# An antibody Fv against a Bacillus CdiA-CT RNase A domain

## The starting interface

The starting design was an antibody Fv that sat across a helical face, a strand and the adjoining loops of its target, a CdiA-CT RNase A domain-containing protein from Bacillus. All structures and binding outcomes here were computed, not measured.

Target sequence: MKRHVGKTDEELSQRLKKDLKITGSSTFKDRATAEKVASEVLKDPKNIKKVEKWLSDPKSRPTLALRYKGNGDVLGRSIERGSNTAEDVTNAKIVLKKGKDGEYILTGYPIK

Starting design: VH: EVQLQESGPSLVKPSQTLSLTCSVTGDYDKSSSVSWIRKFPGNKLEYMGYIFFEVYALYHPSLKSRISITRDTSKNQHYLQLSSVTTEDTATYYCANKGLDYWGEGTLVTVSA VL: DIVLTQSPATLSVTPGDSVSLSCRASQSVYDDLHWYQQKSHESPRLLIKYASTLLSGIPSRFSGSGSGTDFTLSINSVETEDFGMYFCQQSYAYIKTFGGGTKLEIK

Predicted complex (target, then binder):
Amino acid sequence: MKRHVGKTDEELSQRLKKDLKITGSSTFKDRATAEKVASEVLKDPKNIKKVEKWLSDPKSRPTLALRYKGNGDVLGRSIERGSNTAEDVTNAKIVLKKGKDGEYILTGYPIK
Amino acid sequence: EVQLQESGPSLVKPSQTLSLTCSVTGDYDKSSSVSWIRKFPGNKLEYMGYIFFEVYALYHPSLKSRISITRDTSKNQHYLQLSSVTTEDTATYYCANKGLDYWGEGTLVTVSA
Amino acid sequence: DIVLTQSPATLSVTPGDSVSLSCRASQSVYDDLHWYQQKSHESPRLLIKYASTLLSGIPSRFSGSGSGTDFTLSINSVETEDFGMYFCQQSYAYIKTFGGGTKLEIK
């Protein structure tokens, strides 16, 4: 999650310029915020059921995205391709991946 | 390197709850996920379930109604609770890391009246 | 659950013999099959990961082969320290399962 923590608006814009395949660039404001979001997502019983279903299906996709619905507090900033300005964002995604030794958190980032 | 050690009572009465502790030392990354496995008399091994990142647990479906795996990150300890035990739960209980390449010494739990 | 069937249940040999232990899965587990040794009063010890990858520190007389449903652990020239139980284990399904084991014993 390092590429999505503590980035400035200029760094977000530079990532969009370097990687033409992404539709946006975002950052959590700090590591503590990112870790809290990940913990809250994984504590949610609805998400636990999604993870169990995903893992129990051998034909499921190798990744699972879990959405965090915030309470309005700012989690970080995001800039979309085609926009000149970053925006404060209050929601997030945490992405899990199946690994040979079990599932792990692949990435996480804040979203609108 | 990860070191794991099981502890808890060696004798439990039927219908009670079996409670075990796994104490983990060493490499922090490998200690963040612990599995529980048991070996029955007759050498049958059963994967019981695991906890990931203190809040995420997956259990064997046959045990789901009576098993709980939890973690105390401040002590780096993991806990197994198995309720409503019967003599068929007599086994040697192990904790192991995520990849099952580091195992504790195991602890024999006998369920007997 | 994916059932792993190990055969034979017991294999009696003289040190120096070469042996093969079989593990058959009830459905394909691809290469997600691992081999453990367990001696009396010890914990399982991982020997081979992913059908054929020998772990560091395991003697080269051990080897693994197979994929899909049929797997073999081979020991070339058995030594006295090799006697004990051998288990296969699959990690393809999220609920891991183990084989019933093969006891390797001195003749």
């Amino acid at each position: 999650m390092k590429r999505h923590v503590g980035k400035t608006d200029e760094e977000l814009s530079q990532r969009l310029k370097k990687d033409l395949k992404i539709t946006g660039s975002s950052t959590f404001k700090d590591r503590a915020t990112a870790e809290k979001v990940a913990s809250e997502v994984l504590k949610d019983p609805k998400n636990i059921k999604k993870v169990e279903k995903w893992l129990s299906d051998p034909k499921s996709r190798p990744t699972l995205a879990l959405r965090y619905k915030g309470n309005g507090d700012v989690l970080g900033r995001s800039i979309e391709r085609g926009s000149n300005t970053a925006e404060d964002v209050t929601n997030a995604k945490i992405v899990l991946k199946k690994g040979k030794d079990g599932e792990y958190i692949l990435t996480g980032y804040p979203i609108k | 390197e990860v070191q794991l050690q099981e502890s808890g009572p060696s004798l439990v009465k039927p219908s009670q709850t079996l409670s075990l502790t796994c104490s983990v030392t060493g490499d922090y990354d490998k200690s963040s996920s612990v599995s529980w496995i048991r070996k029955f008399p007759g050498n049958k091994l059963e994967y019981m379930g695991y906890i990931f990142f203190e809040v995420y647990a997956l259990y064997h479906p046959s045990l789901k109604s009576r098993i709980s795996i939890t973690r105390d990150t401040s002590k780096n300890q993991h806990y197994l609770q198995l309720s409503s035990v019967t003599t068929e739960d007599t086994a040697t209980y192990y904790c192991a890391n995520k990849g099952l390449d580091y195992w504790g010494e195991g602890t024999l739990v006998t369920v007997s009246a | 659950d994916i059932v792993l069937t190990q055969s034979p249940a017991t294999l009696s040999v003289t040190p120096g013999d070469s042996v093969s232990l079989s593990c058959r899965a009830s459905q394909s587990v691809y290469d997600d099959l691992h081999w453990y040794q367990q001696k009396s009063h010890e914990s399982p010890r991982l020997l081979i990961k992913y059908a054929s990858t020998l772990l560091s520190g395991i003697p080269s007389r051990f080897s693994g082969s197979g994929s899909g449903t049929d797997f073999t652990l081979s020991i070339n020239s058995v030594e006295t320290e090799d006697f004990g139980m051998y288990f296969c284990q699959q990690s393809y399904a999220y609920i891991k399962t183990f084989g019933g084991g093969t006891k390797l014993e001195i003749k």

The prefixes H: and L: mark the binder's heavy and light chains, and target residues have no prefix. Numbering is sequential along each chain.

CDR-H2 covered the helical face, with H:Phe52, H:Phe53 and H:Val55 around Leu42 and H:Tyr56 against Ile48 and Val51. CDR-L3 rested on Leu55 and Pro58. Salt bridges joined L:Asp31 and L:Asp32 to Lys100, L:Lys49 to Asp101, and H:Lys64 to Glu52. Each mutant was built on, and compared with, the best design so far, called the incumbent.

## The helical face and Glu103

The first mutant combined H:Tyr50Arg with L:Tyr94Phe. H:Tyr50 had lain against Glu103 and hydrogen-bonded to it, while L:Tyr94 had touched Leu55. The pair compromised predicted affinity. No reliable binding geometry emerged, so contacts could not explain the loss.

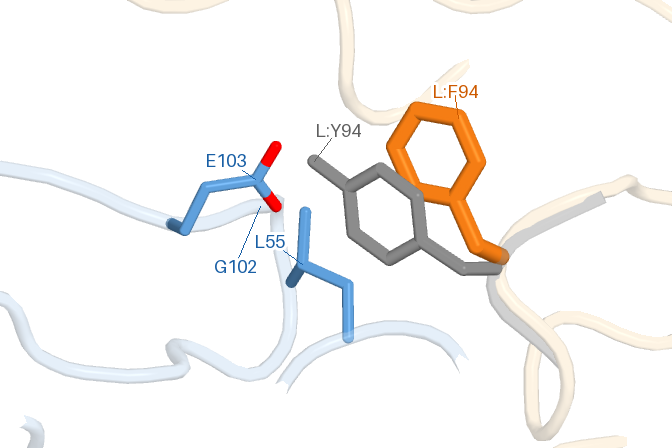
L:Tyr94Phe with Leu55, Gly102 and Glu103, showing the old side chain in gray, the new one in orange and target residues in blue. Throughout, dashed lines are the polar contacts of just the one model drawn; the discussion ignores those that don't recur across predictions.

H:Tyr56Ile and L:Asp32Lys replaced the ring on Ile48 and Val51 and a salt-bridge partner of Lys100. This mutant was predicted to associate about as readily as the incumbent and was not kept. The isoleucine touched Leu42 and Val51, whereas the lysine found no lasting partner. Retained hydrophobic contact may have cushioned the change.

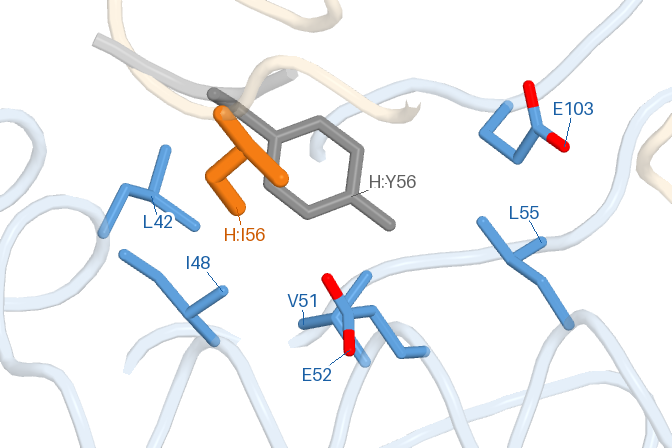
H:Tyr56Ile among target residues including Leu42, Ile48 and Val51.

H:Tyr50Arg was then made alone, again replacing the tyrosine on Glu103. When binding was modelled, it was about as strong as the incumbent's, and the tyrosine stayed. Arginine formed a salt bridge with Glu103, but H:Lys98 lost its hydrogen bond to that residue's backbone, and other contacts were traded. Gains and losses apparently cancelled, which suggested that the first mutant had suffered from L:Tyr94Phe or from the combination.

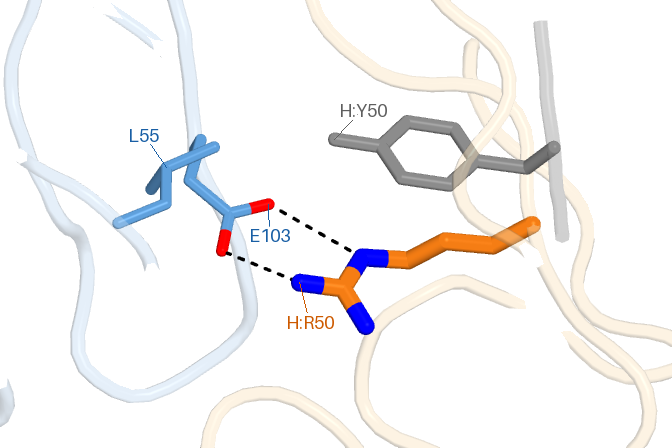
H:Tyr50Arg beside Leu55 and Glu103.

H:Val55Met and L:Tyr94Glu altered the valine on Leu42 and Lys43 and the tyrosine on Leu55. On evaluation, this binder was predicted to bind more weakly than the incumbent. It could not be placed with confidence. A charge beside a leucine may have been costly, but the methionine could also have been responsible.

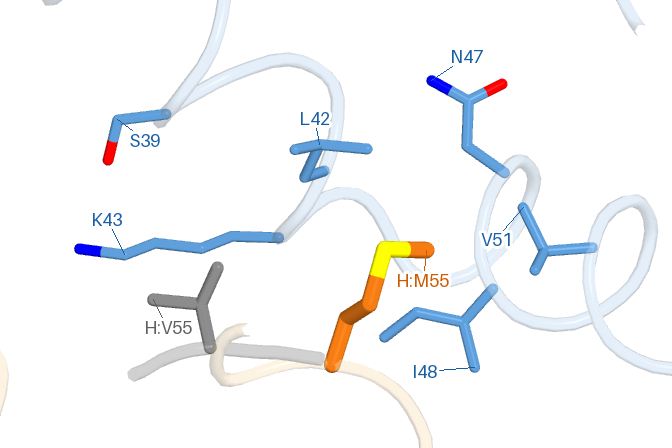
H:Val55Met with nearby target residues, including Ser39, Leu42 and Lys43.

## CDR-H3 and Asp101

H:Gly99Asp added a side chain where glycine had only grazed Asp101. By prediction, the mutant probably bound less strongly. No dependable structure resulted, though repulsion between two neighbouring carboxylates was a plausible cause.

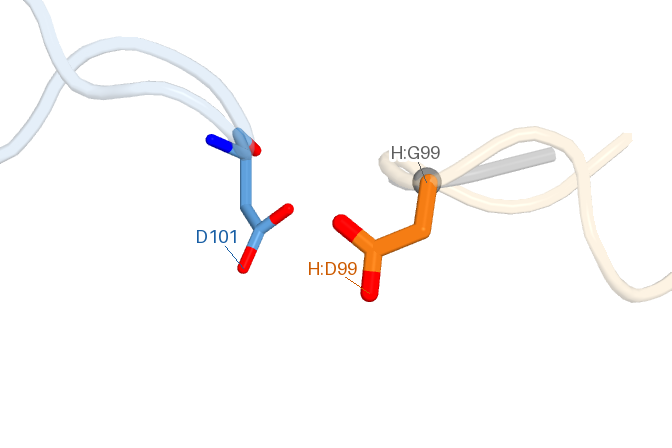
H:Gly99Asp next to Asp101.

## Around Leu55, Ser56 and Pro58

H:Ser32Asp changed a CDR-H1 residue with no regular target contact, and L:Tyr94Ser shortened the side chain on Leu55. Together they boosted predicted affinity, and the mutant became the incumbent. L:Ser94 still touched Leu55 and now hydrogen-bonded to its backbone, while H:Phe52 gained contacts with Val51 and Leu55. H:Asp32 had no steady partner. The new hydrogen bond offered an explanation, but neither substitution was tested alone.

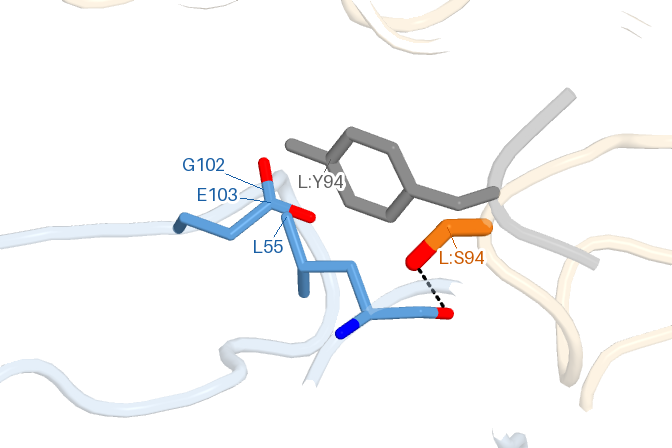
L:Tyr94Ser with Leu55, Gly102 and Glu103.

H:Phe52Leu removed the CDR-H2 ring that now lay against Val51, Leu55 and Glu103. The mutant was expected to associate less readily than the incumbent. Its placement was uncertain, but leucine may have lacked the broad, flat surface needed to span helix and strand.

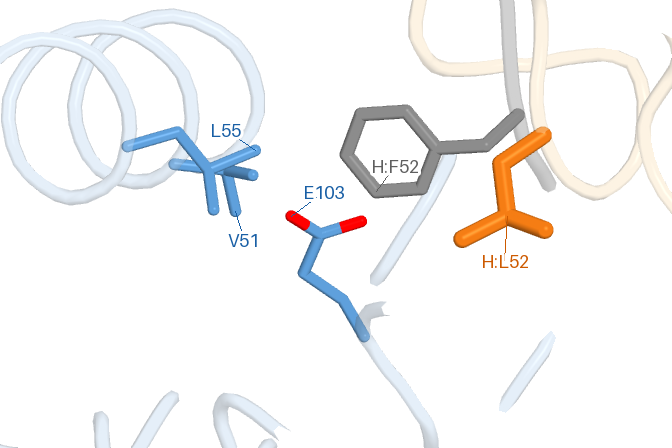
H:Phe52Leu with Val51, Leu55 and Glu103.

L:Ala93Gly deleted a CDR-L3 methyl group that had brushed Pro58. When assessed, its computed binding was far weaker than the incumbent's, and no trustworthy complex emerged. So faint a contact hardly explained so large a loss. Glycine allows more backbone conformations and may have loosened the loop.

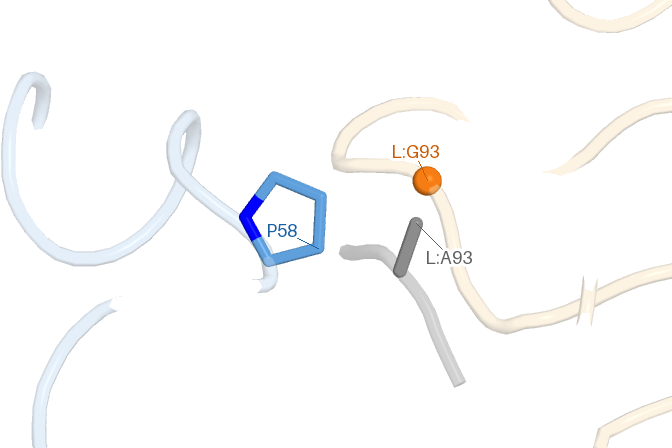
L:Ala93Gly beside Pro58.

L:Ser94Trp put a large indole in place of the serine that touched Leu55 and bonded to its backbone. This binder was predicted to bind far more strongly and became the incumbent. Tryptophan lay against Leu55 and hydrogen-bonded to Ser56. Elsewhere, H:Phe52 exchanged Val51 and Leu55 for the strand residues Tyr104 and Ile105, and H:Val55 reached Ser39. Bulk alone was an unlikely explanation, since the design with tyrosine here had been overtaken by one with serine. More likely, the indole supplied both a nonpolar face and a suitably placed hydrogen-bond donor.

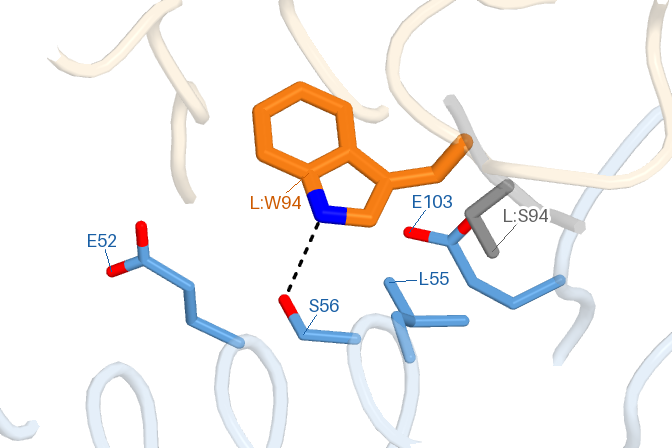
L:Ser94Trp with Glu52, Leu55, Ser56 and Glu103.

## CDR-H2 and the Leu42 patch

H:Val55Phe enlarged the residue on Ser39, Leu42 and Lys43. With it came H:Tyr56Ser, replacing a tyrosine that by now covered Leu42, Ile48 and Val51 and hydrogen-bonded to Glu103. The mutant probably bound far less strongly, according to the computation. The phenylalanine touched only Lys43, and the serine made only a hydrogen bond to the backbone of Leu42. Poorer coverage of the hydrophobic patch was the likely cost, to which both substitutions could have contributed.

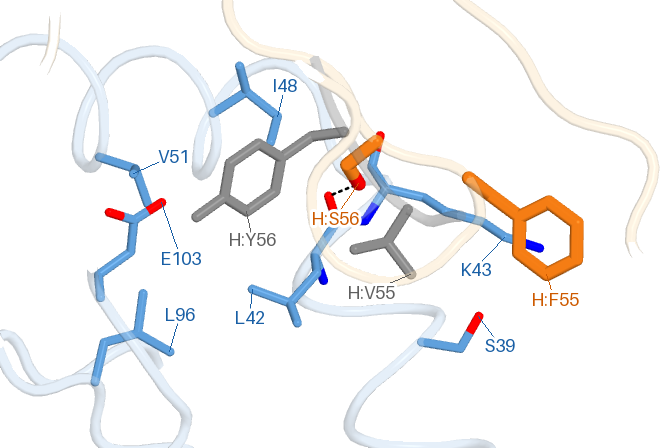
H:Val55Phe and H:Tyr56Ser among target residues including Leu42, Lys43, Ile48 and Val51.

H:Val55Arg changed the same valine, while L:Tyr50Val removed a CDR-L2 ring that lay on Lys100 and hydrogen-bonded to Asp101. The pair severely compromised predicted affinity and left the binding geometry unresolved. Arginine would have brought positive charge near Lys43, and a valine side chain could not have bonded to Asp101. Either might have mattered.

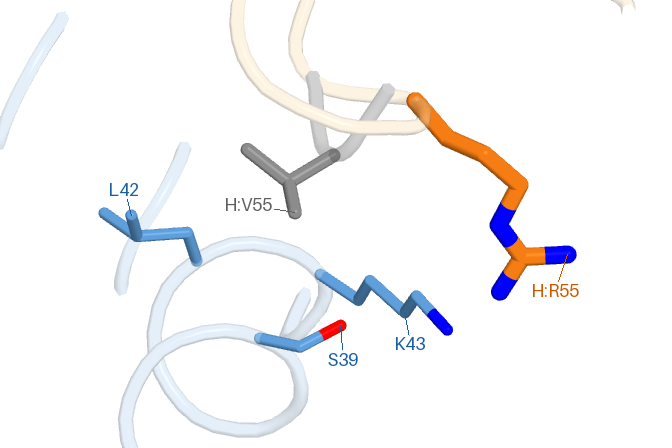
H:Val55Arg with Ser39, Leu42 and Lys43.

H:Tyr56Phe took the hydroxyl from the tyrosine bonded to Glu103, and L:Trp94Ser took the indole from Leu55 and Ser56. The mutant was predicted to associate far less readily than the incumbent. Phenylalanine kept Leu42, Ile48 and Val51 but lost the hydrogen bond. Serine returned to the backbone of Leu55, and H:Phe52 left Tyr104 and Ile105. Given the earlier gain from tryptophan alone, its removal could have explained the loss, leaving the hydroxyl's value uncertain.

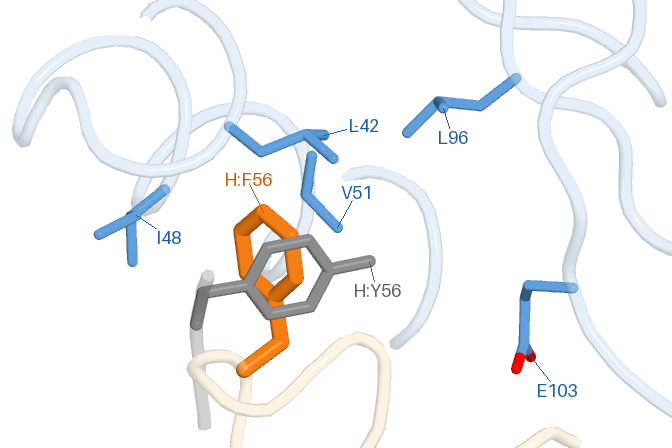
H:Tyr56Phe with Leu42, Ile48, Val51, Leu96 and Glu103.

## CDR-L3 and the CDR-H1 rim

H:Ser31Leu and L:Ala93Met enlarged two residues that had no persistent target contact in the incumbent. When binding was modelled, the mutant bound more strongly, and both substitutions were carried forward. Methionine reached Ser56 and Pro58, while the leucine remained unengaged. The long, flexible side chain plausibly extended the nonpolar surface beside L:Trp94, although its effect was not isolated.

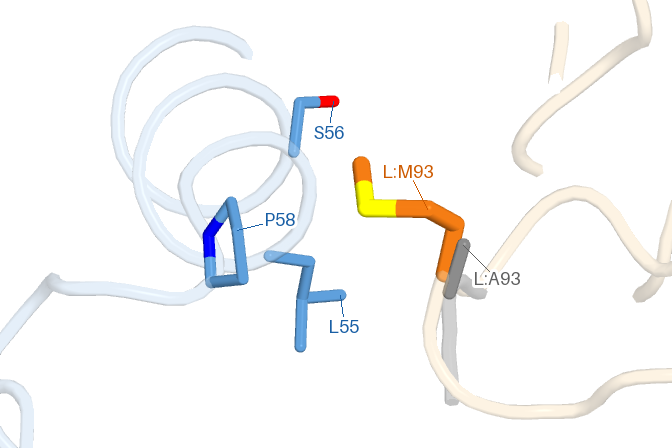
L:Ala93Met with Leu55, Ser56 and Pro58.

H:Ser33Ala changed another residue without a steady partner, and L:Trp94Ser removed the ring that covered Leu55 and Ser56 and bonded to the latter. On evaluation, predicted binding was far weaker than the incumbent's. The Fv shifted on the target, L:Ser94 made only its hydrogen bond to the Leu55 backbone, and H:Phe52 again lost Tyr104 and Ile105. The alanine made no lasting contact, so the missing tryptophan was the likelier cause.

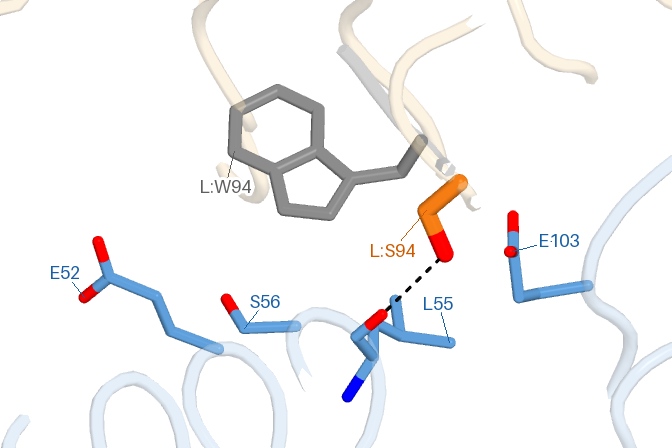
L:Trp94Ser with Glu52, Leu55, Ser56 and Glu103.

H:Asp32Glu lengthened a side chain that now skimmed Glu103, and L:Tyr92Ser removed a ring from Pro58. By prediction, the mutant probably bound about as strongly, so the incumbent stood. Glutamate only brushed Glu103 and Tyr104, and serine lost the proline contact. Perhaps L:Met93 already covered Pro58 well enough.

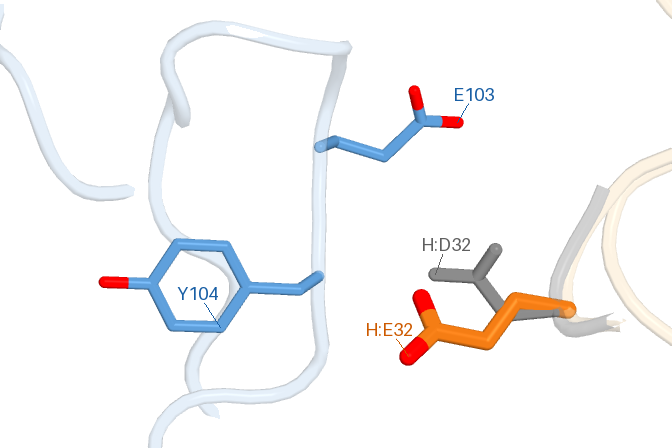
H:Asp32Glu near Glu103 and Tyr104.

## H:Tyr56 and the light-chain contacts

H:Tyr56Ile replaced the tyrosine linking Leu42, Ile48 and Val51 to Glu103, while L:Trp94Ser withdrew the indole from Leu55 and Ser56. These substitutions greatly compromised predicted affinity. Isoleucine held only Ile48 and Val51, serine bonded to the Leu55 backbone, and H:Phe52 once more left Tyr104 and Ile105. That rearrangement accompanied every reversion to serine, suggesting that tryptophan helped to seat the heavy chain too.

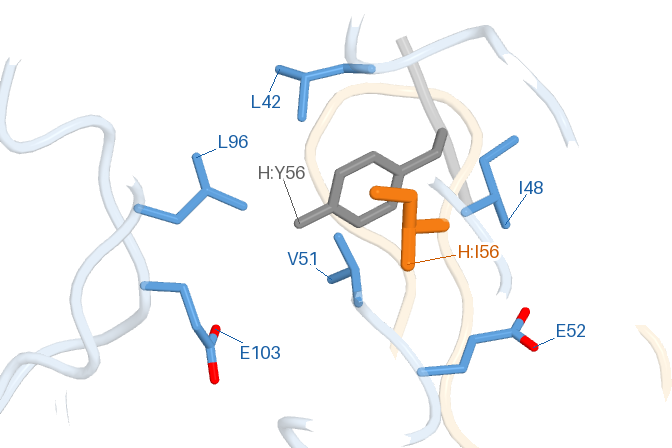
H:Tyr56Ile with Leu42, Ile48, Val51, Glu52, Leu96 and Glu103.

H:Tyr56Ile was also paired again with L:Asp32Lys, removing the same tyrosine along with a salt bridge to Lys100. The mutant was predicted to associate far less readily than the incumbent, and no convincing placement was found. This pair had been tolerated in the starting design. H:Tyr56 had since gained contacts with Leu42 and Glu103, so there may have been more to lose, or a lysine near Lys100 may have become harder to accommodate. Tolerance in one background did not carry over to another.

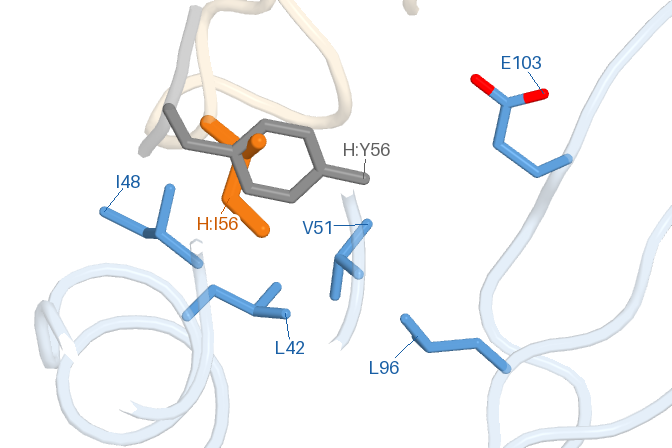
H:Tyr56Ile with Leu42, Ile48, Val51, Leu96 and Glu103.

## The whole interface

The best design overall carried H:Ser31Leu, H:Ser32Asp, L:Ala93Met and L:Tyr94Trp, the last reached by way of serine. It was predicted to bind far more strongly than the starting design, with a confidently modelled interface.

Final design: VH: EVQLQESGPSLVKPSQTLSLTCSVTGDYDKLDSVSWIRKFPGNKLEYMGYIFFEVYALYHPSLKSRISITRDTSKNQHYLQLSSVTTEDTATYYCANKGLDYWGEGTLVTVSA VL: DIVLTQSPATLSVTPGDSVSLSCRASQSVYDDLHWYQQKSHESPRLLIKYASTLLSGIPSRFSGSGSGTDFTLSINSVETEDFGMYFCQQSYMWIKTFGGGTKLEIK

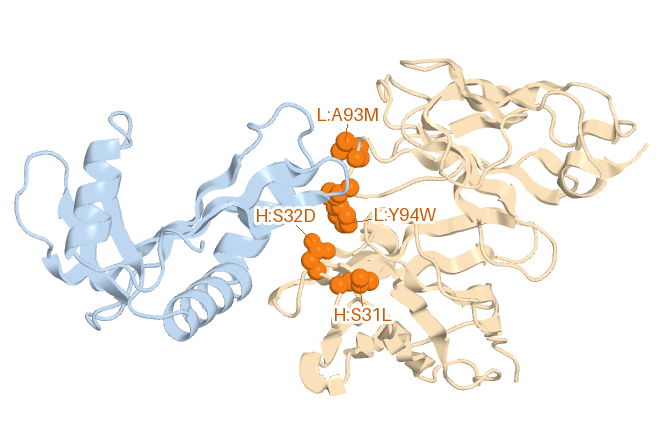
The final complex, with the target in pale blue, the binder in pale orange and side chains that differ from the start as orange spheres.

The predictions most clearly favored tryptophan at L:94, covering Leu55 and hydrogen-bonding to Ser56. With less certainty, they favored a long nonpolar side chain at L:93, reaching Pro58. In CDR-H2 they favored an aromatic ring at H:52 against the strand, a compact valine at H:55, and tyrosine at H:56 between the hydrophobic patch and Glu103, though the evidence for the last two came from paired substitutions.

Around these positions, the favored design kept complementary polar partners: L:Asp31 and L:Asp32 for Lys100, L:Lys49 and L:Tyr50 for Asp101, H:Lys64 for Glu52, and H:Tyr50 and H:Lys98 for Glu103. Arginine at H:50 and serine at L:92 were tolerated where tried.

The predictions disfavored giving up L:Trp94, shrinking H:Phe52 to leucine, and placing glycine at L:93 or aspartate at H:99. Mutants with larger residues at H:55 also fared worse, always alongside a second substitution.